Student: The target is glycine cleavage system H protein from Limosilactobacillus: MRELANPWHQEYQGRVVVLSLTTEAQRILGPVEYWDLPEVGAKVVSNQPLIVVMAKWRYTDLTLPVNGTVVARNPRAVGWAERGATDWILRIECN

The starting binder is this nanobody: QVQLVESGGGLVQAGGSLRLSCAASGFTLSNYNVAWFRRAPGKEREFVAAILRVLDITYYADSVKGRFTISRDHAKNTVSLQMNSLRPEDTAVYYCAAGRDISLDDFDEDDMEYWGQGTRVTVSA

Predicted starting complex, target first:
């Protein structure tokens, strides 16, 4: 299996991390067309494949890099992704 | 025990139809991408069709597009391959495979986690 070991760029704002895809992850996946993201309020655990992504080159799971609670999802990336809506995907309040 | 089992293979005349079935036991097939591969005598195994998890989006090899239809029954925990307008070159052992990851550009069989034992399809001229 091709591996996206660390696909997330992480920007911290206090205890909240804002997640976006790294440039390398974007190259491996191609443009993302669909996100199956955990819901706002969901508790998340690192290293679990909680995200399903359908992209030009891959249909696969992504793991999250942190433990916490989802506090926001980019509405332009939920489900069928809007073209160009990739500057952030999730905000997670870290444990 | 985790298992995939294919059924529905057999002998058919060219122009005929067959419906293959792939049943999973020990795991929920709805959580997996499912693909059919086939191996003709003397050839390497090749991709035939896939149905993706979550959205049930389908893909087909060019050689079967328009003749074969892959579908999923979530309640029965099965995937089916309806094969119409069969040709002698469709003669092969057909394998069902499942995986959580799938390459959309080459449908690499090495991405598959579970495999059935195969069902034989013979299409006579």
């Amino acid at each position: 299996m091709r591996e996206l070991a660390n696909p997330w760029h992480q920007e911290y704002q206090g205890r909240v991390v804002v997640l976006s895809l790294t440039t390398e992850a974007q190259r491996i996946l191609g443009p993302v067309e669909y996100w199956d993201l955990p819901e706002v309020g969901a508790k998340v655990v690192s290293n679990q494949p909680l995200i399903v992504v359908m992209a030009k080159w891959r249909y696969t799971d992504l793991t999250l890099p942190v433990n916490g609670t989802v506090v926001a999802r980019n509405p332009r990336a939920v489900g069928w992704a809007e073209r160009g809506a990739t500057d952030w995907i999730l905000r997670i309040e870290c444990n | 025990q985790v298992q995939l089992v294919e059924s529905g293979g057999g002998l058919v005349q060219a122009g005929g139809s067959l419906r293959l079935s792939c049943a999973a036991s020990g795991f929920t097939l709805s959580n997996y991408n499912v693909a059919w591969f086939r191996r003709a005598p003397g050839k390497e195994r090749e991709f035939v069709a896939a149905i993706l998890r979550v959205l049930d989006i389908t893909y087909y090899a060019d050689s079967v597009k328009g003749r074969f239809t892959i579908s999923r029954d979530h309640a029965k925990n099965t995937v089916s391959l309806q094969m119409n307008s069969l040709r002698p070159e469709d003669t092969a052992v057909y394998y069902c495979a499942a995986g959580r990851d799938i390459s959309l550009d080459d449908f690499d069989e090495d991405d598959m986690e579970y495999w059935g034992q195969g069902t034989r399809v013979t299409v006579s001229a």

Tutor: All structures and outcomes here are computed rather than measured, with each effect resting on how a predicted interface scores.

Student: What happens with aspartate in place of Leu55 and aspartate in place of Glu113 in the binder?

Tutor: This variant is expected to reduce affinity greatly against the starting design, our reference. Leu55, in CDR2, rests against target Tyr34 and Trp80, while Glu113 has no steady contact. A charge beside those rings is plausibly costly, but the variant cannot be placed reliably, and neither replacement is isolated.

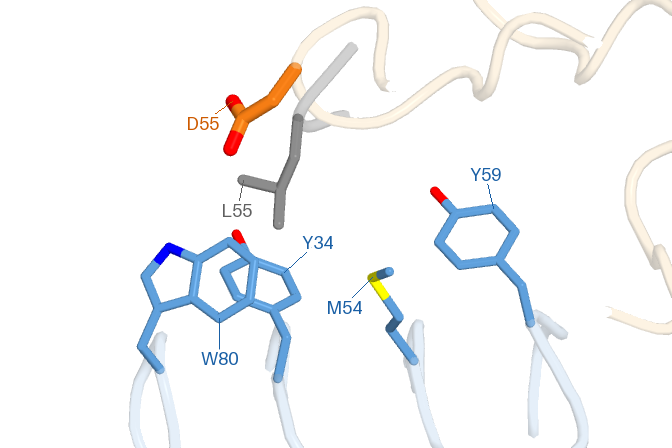
Aspartate in place of binder Leu55 near target Tyr34 and Trp80, with the old side chain gray, the new one orange and target residues blue. Each close-up shows one of several predicted models, with close polar atoms joined by dashes; a bond that most other predictions lack is treated as absent in the text.

Student: What about phenylalanine in place of Asn33 with lysine in place of Ile102?

Tutor: The pair is predicted to diminish binding. In the reference, Asn33 in CDR1 grazes target Tyr59, and Ile102 in CDR3 forms a backbone hydrogen bond with it. The new arrangement is too uncertain to show which replacement is responsible.

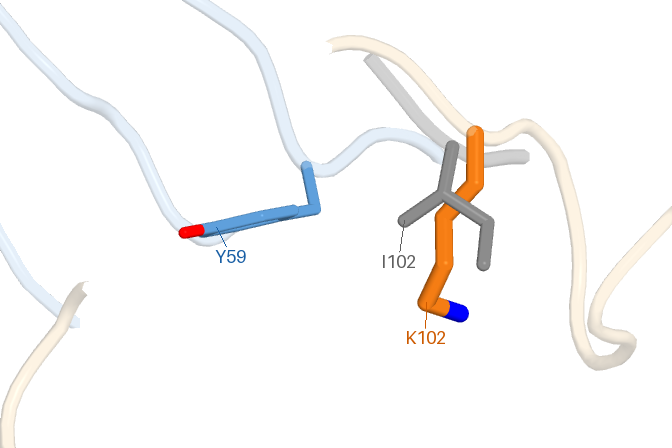
Lysine in place of binder Ile102, beside target Tyr59.

Student: And tyrosine in place of Arg100 with valine in place of Leu104?

Tutor: That is far inferior by the score. Tyrosine cannot keep Arg100's salt bridge to target Asp61, and valine may be too short to match Leu104's fit against target Trp57, Arg58 and Tyr59. Both are inferences, since no dependable complex emerges.

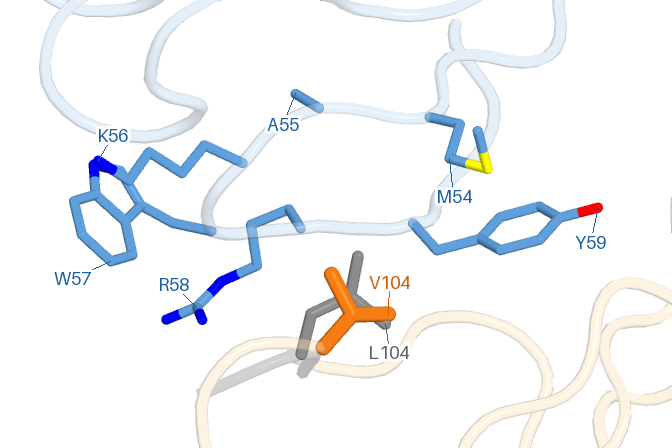
Valine in place of binder Leu104, near target Trp57, Arg58 and Tyr59.

Student: How does lysine in place of Arg100 fare with tryptophan in place of Asp106?

Tutor: Together they are expected to reduce affinity. Lysine keeps the positive charge but may not reproduce arginine's pairing with target Asp61, while tryptophan adds bulk at a CDR3 position that had no stable contact. The binder's placement is uncertain, so the cause stays open.

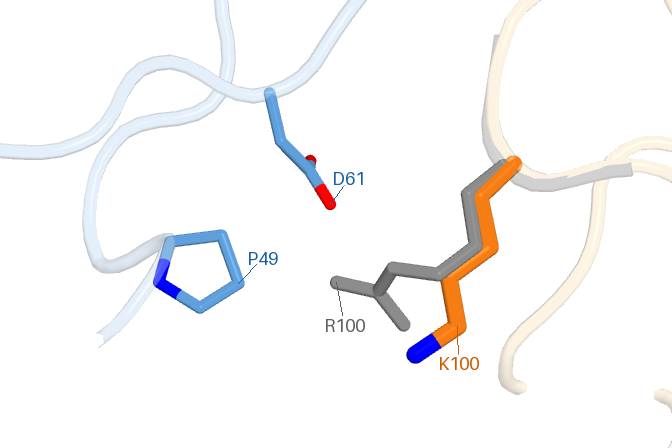
Lysine in place of binder Arg100, near target Pro49 and Asp61.

Student: What of tyrosine in place of Leu104 and glutamate in place of Asp111?

Tutor: They are predicted to diminish binding sharply. Leu104 lies along target Trp57 through Tyr59 and hydrogen bonds to the Trp57 backbone. A rigid ring might fit poorly there, but there is no trustworthy structure to confirm it, and the glutamate may contribute.

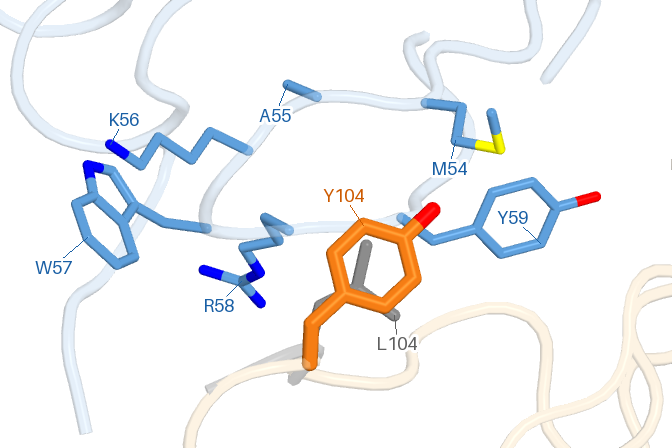
Tyrosine in place of binder Leu104, with target Trp57, Arg58 and Tyr59.

Student: Suppose we have valine in place of Leu52 and methionine in place of Leu55?

Tutor: Predicted affinity is about unchanged, so the reference stays. Binder Val52 still meets target Tyr59, and binder Met55 keeps target Trp80 while trading Tyr34 for Met54. Elsewhere, binder Val54 leaves target Val52, and binder Asp101 loses its hydrogen bond to target Thr60. These CDR2 positions seem to tolerate some hydrophobic exchanges.

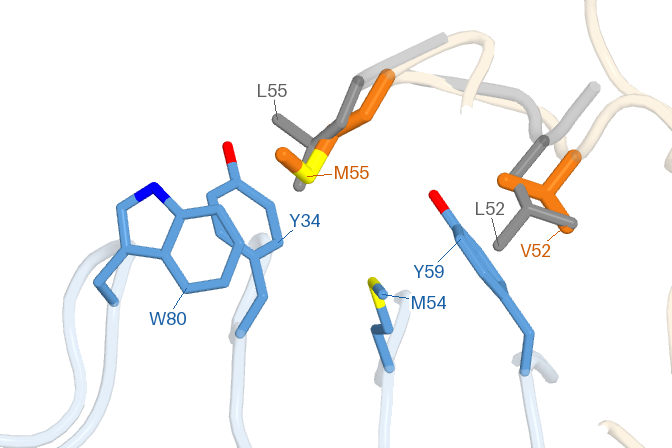
Valine in place of binder Leu52 and methionine in place of Leu55, near target Tyr34, Met54, Tyr59 and Trp80.

Student: What does proline in place of Asn33 do?

Tutor: It is expected to enhance affinity, and this variant becomes the reference. Where asparagine only brushed target Tyr59, proline packs against it, probably offering the ring a better nonpolar surface. Binder Val54 also gains target Tyr34 and Tyr59, and binder Asp111 reaches target Met1, although binder Arg53 loses its contacts with target Val52 and Tyr59.

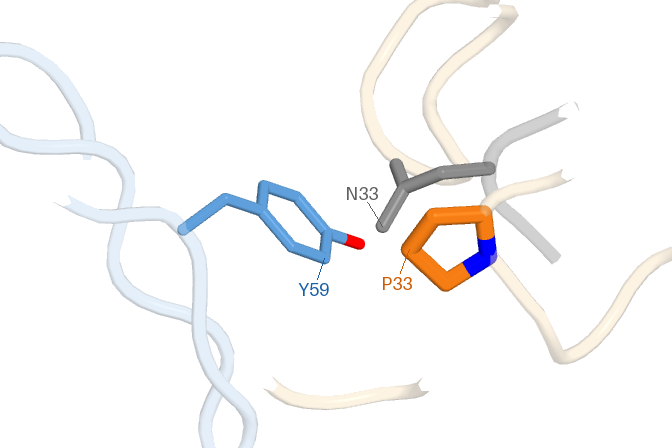
Proline in place of binder Asn33, beside target Tyr59.

Student: With Pro33 carried forward, what about proline in place of Val54 and valine in place of Ile102?

Tutor: The variant is about level by the score, and neither replacement is kept. Binder Pro54 holds target Tyr34 but gives up Val52 and Tyr59. Binder Val102 keeps the backbone bond to target Tyr59 without isoleucine's packing. Binder Arg53 regains its backbone hydrogen bond to that tyrosine, perhaps offsetting the losses.

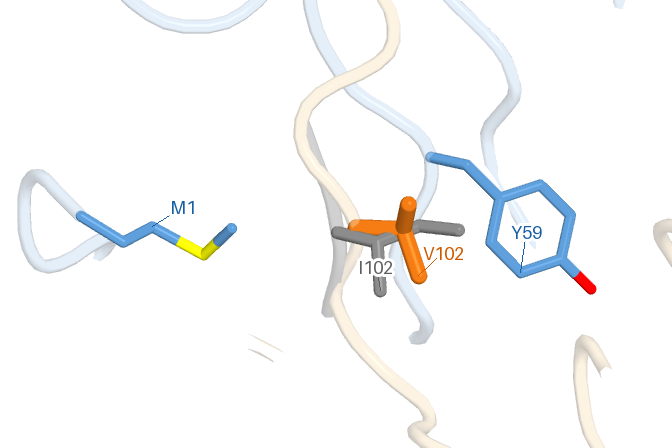
Valine in place of binder Ile102, near target Met1 and Tyr59.

Student: And tryptophan in place of Leu52 with glutamine in place of Leu104?

Tutor: A large reduction in affinity is expected. Both leucines touch target Tyr59, and Leu52 also meets target Met54. Tryptophan may crowd that space, and glutamine brings a polar group to an aromatic surface, but the modelled complex is too doubtful to separate these ideas.

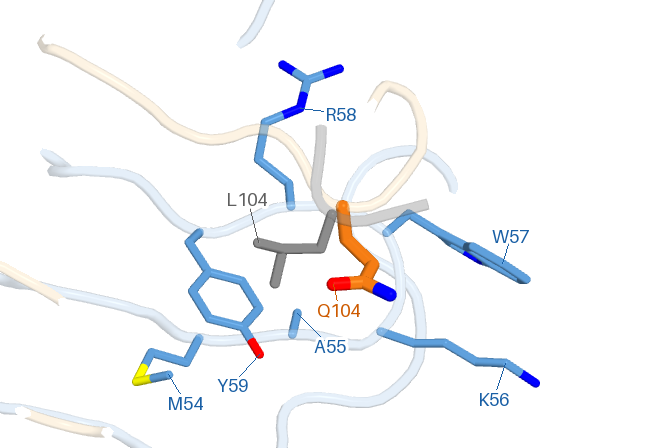
Glutamine in place of binder Leu104, near target Trp57, Arg58 and Tyr59.

Student: How about arginine in place of Leu55 and methionine in place of Leu104?

Tutor: This variant is inferior by the score. Binder Arg55 still lies against target Tyr34 and Trp80, and binder Met104 keeps leucine's partners while adding target Met54. Amid gains and losses elsewhere, binder Asp101 loses its hydrogen bond to target Thr60, and binder Asp105 leaves target Trp57. The contacts do not single out a cause.

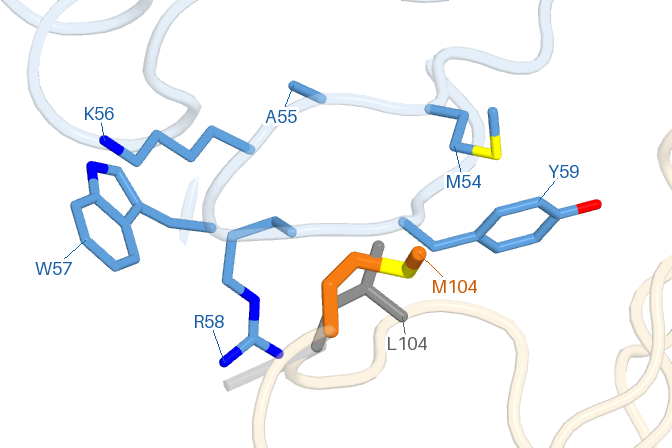
Methionine in place of binder Leu104, with target Met54, Trp57, Arg58 and Tyr59.

Student: What follows from threonine in place of Asp101 and lysine in place of Leu104?

Tutor: Binding is predicted to stay much the same, so the reference stands. Binder Thr101 keeps the hydrogen bond to target Thr60 but loses target Met1 and the salt bridge to Arg58. Binder Lys104 leaves target Tyr59, yet forms a salt bridge with target Glu33 and a hydrogen bond to the backbone of target Ala55. The trades may cancel.

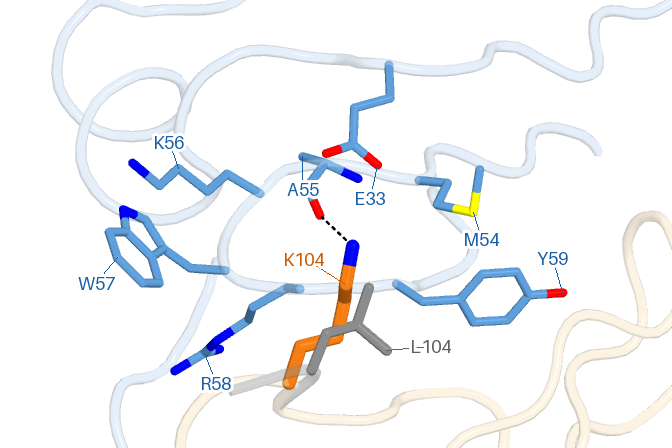
Lysine in place of binder Leu104, near target Glu33, Ala55 and Trp57.

Student: What about asparagine in place of Ser103 with glutamate in place of Asp105?

Tutor: These are predicted to diminish binding. Binder position 103 still only skims the target, and Glu105 meets target Trp57 as aspartate did. Binder Asp111 loses target Met1, but otherwise the contacts explain little.

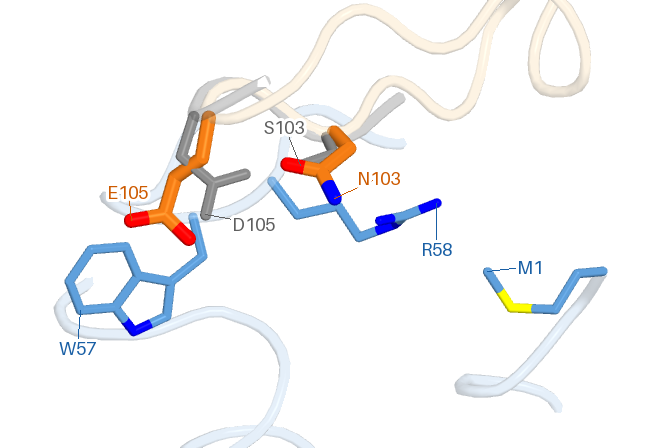
Asparagine in place of binder Ser103 and glutamate in place of Asp105, near target Met1, Trp57 and Arg58.

Student: And lysine in place of Leu104 by itself?

Tutor: It is expected to reduce affinity greatly. Leucine's fit along target Trp57, Arg58 and Tyr59 gives way to a complex that cannot be modelled with confidence. The same lysine is tolerated alongside binder Thr101, so its effect apparently depends on the rest of the loop.

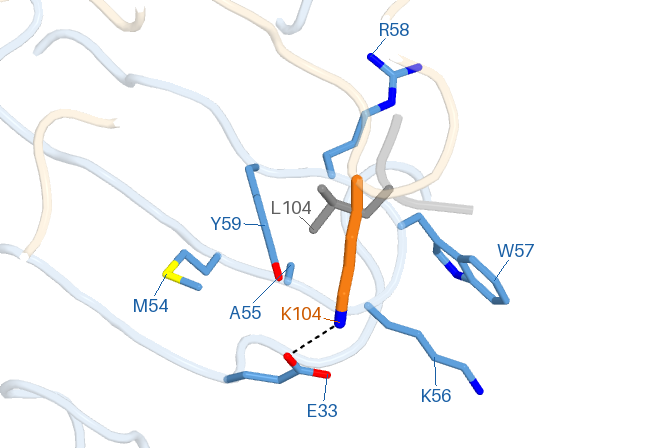
Lysine in place of binder Leu104, with target Glu33, Trp57, Arg58 and Tyr59.

Student: How does phenylalanine in place of Ser103 compare?

Tutor: By the score, it is inferior. Serine lightly touches target Met1 and Trp57, whereas the ring settles against target Arg58, and binder Asp111 again loses Met1. The added bulk may disturb the loop more than the new contact repays.

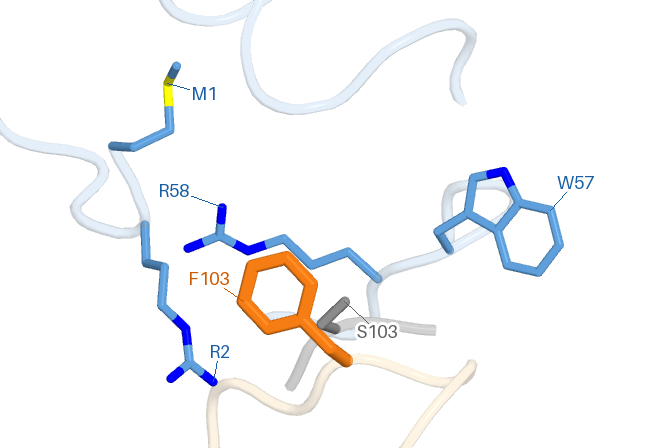
Phenylalanine in place of binder Ser103, near target Met1, Trp57 and Arg58.

Student: What about glutamate in place of Asp111 alone?

Tutor: That replacement is predicted to diminish binding. The longer side chain exchanges contact with target Met1 for a salt bridge to target Arg58, which also gains a hydrogen bond from binder Ser103. Arg58 already pairs with binder Asp101, so another acid may add little.

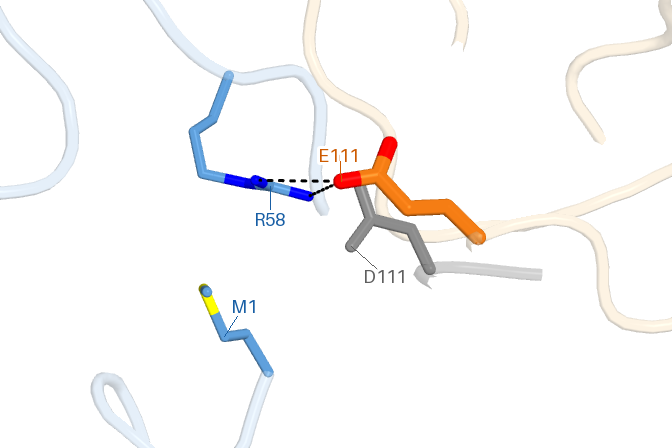
Glutamate in place of binder Asp111, near target Met1 and Arg58.

Student: And phenylalanine in place of Ile102?

Tutor: Reduced affinity is expected. Phenylalanine keeps both the backbone bond and the packing with target Tyr59, and binder Arg100 gains contact with target Pro49. The contacts therefore do not account for the decline.

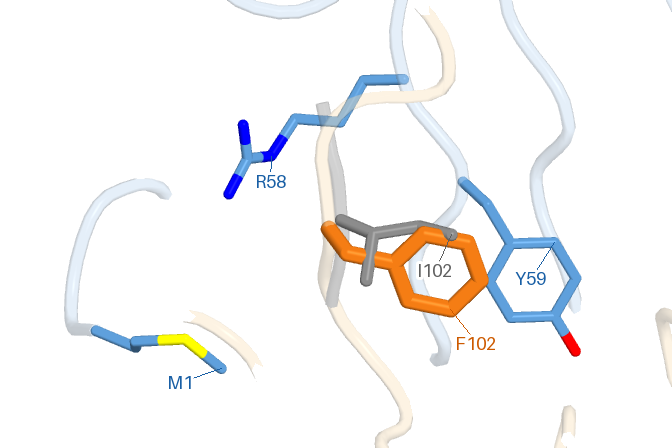
Phenylalanine in place of binder Ile102, near target Met1, Arg58 and Tyr59.

Student: What happens with proline in place of Val54 and isoleucine in place of Leu55?

Tutor: The pair is predicted to boost binding greatly, and both join Pro33 in the reference. Binder Pro54 keeps target Tyr34 and Val52 and trades Tyr59 for Asp36. Binder Ile55 keeps target Tyr34 and Trp80 and adds Met54, which binder Ile57 releases. Binder Arg53 recovers its backbone hydrogen bond to target Tyr59. A stiffer CDR2 with a differently branched side chain may fit this patch more closely. Proline brings no gain when paired with Val102, and isoleucine is never seen alone, so the credit goes to the combination.

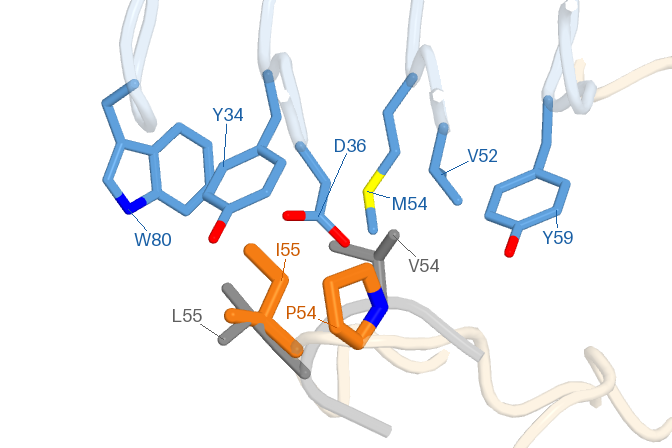
Proline in place of binder Val54 and isoleucine in place of Leu55, near target Tyr34, Asp36, Val52, Met54 and Trp80.

Student: From there, what does glutamate in place of Asp101 do?

Tutor: It is inferior by the score. Glutamate preserves aspartate's links to target Met1, Arg58 and Thr60, and binder Ile57 regains target Met54, but binder Arg100 loses its backbone hydrogen bond with target Asp61. The extra length may push the neighbouring backbone out of position.

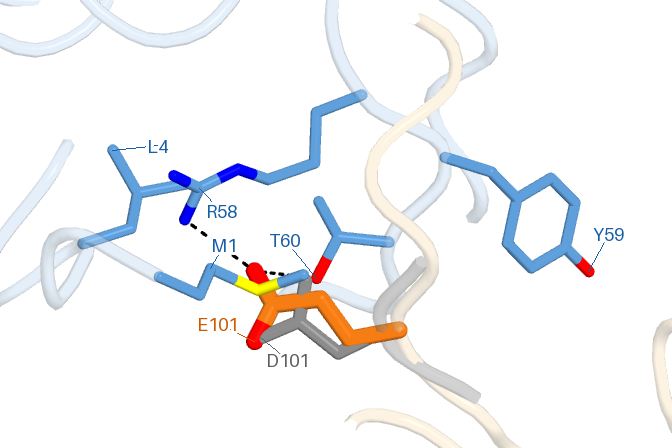
Glutamate in place of binder Asp101, near target Met1, Arg58 and Thr60.

Student: And phenylalanine in place of Ile102 with glutamine in place of Glu113?

Tutor: They are expected to reduce affinity. Binder Phe102 keeps the backbone bond to target Tyr59 and adds packing there, while position 113 has no lasting contact either way. The earlier result for phenylalanine alone points to the ring, though the contacts give no reason.

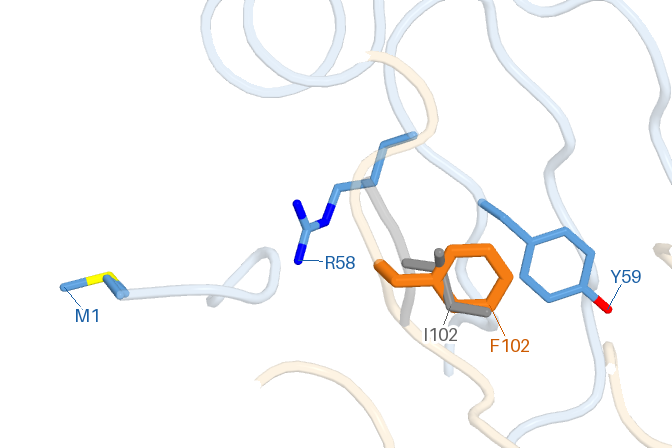
Phenylalanine in place of binder Ile102, with target Met1, Arg58 and Tyr59.

Student: Which design is best overall?

Tutor: The one with proline in place of Asn33, proline in place of Val54 and isoleucine in place of Leu55. It is far superior to the start by the score, and its interface is modelled with confidence.

Its sequence is: QVQLVESGGGLVQAGGSLRLSCAASGFTLSNYPVAWFRRAPGKEREFVAAILRPIDITYYADSVKGRFTISRDHAKNTVSLQMNSLRPEDTAVYYCAAGRDISLDDFDEDDMEYWGQGTRVTVSA

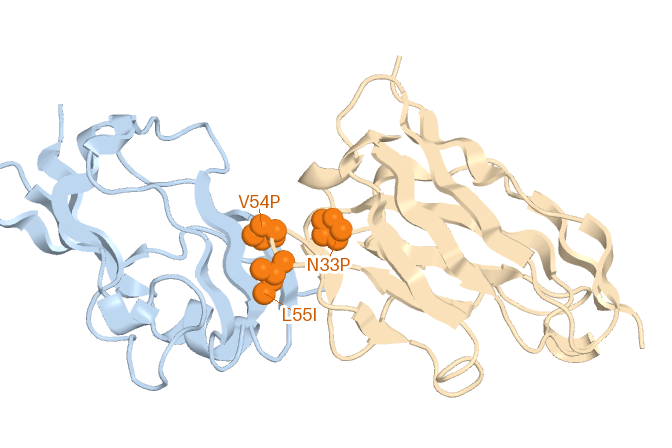
The whole final complex, with the target pale blue, the binder pale orange and the side chains that differ from the start as orange spheres.

Student: So what does this target want from a binder?

Tutor: The predictions favor compact nonpolar side chains in CDR1 and CDR2. Binder Pro33 and Leu52 meet target Tyr59, while binder Pro54 and Ile55 together cover target Tyr34, Val52, Met54 and Trp80.

In CDR3 they favor the starting residues. Binder Arg100, Ile102 and Leu104 make backbone hydrogen bonds with target Asp61, Tyr59 and Trp57, respectively. Charges are matched, with binder Arg100 against target Asp61 and the short binder Asp101 against target Arg58. Leucine suits position 104, and binder Asp111 keeps contact with target Met1.

They argue against phenylalanine at binder positions 102 and 103, longer acids at 101 and 111, and lysine alone at 104. Charge at 55, the loss of Arg100 and other replacements at 104 also look unfavorable, though that evidence comes only from paired replacements.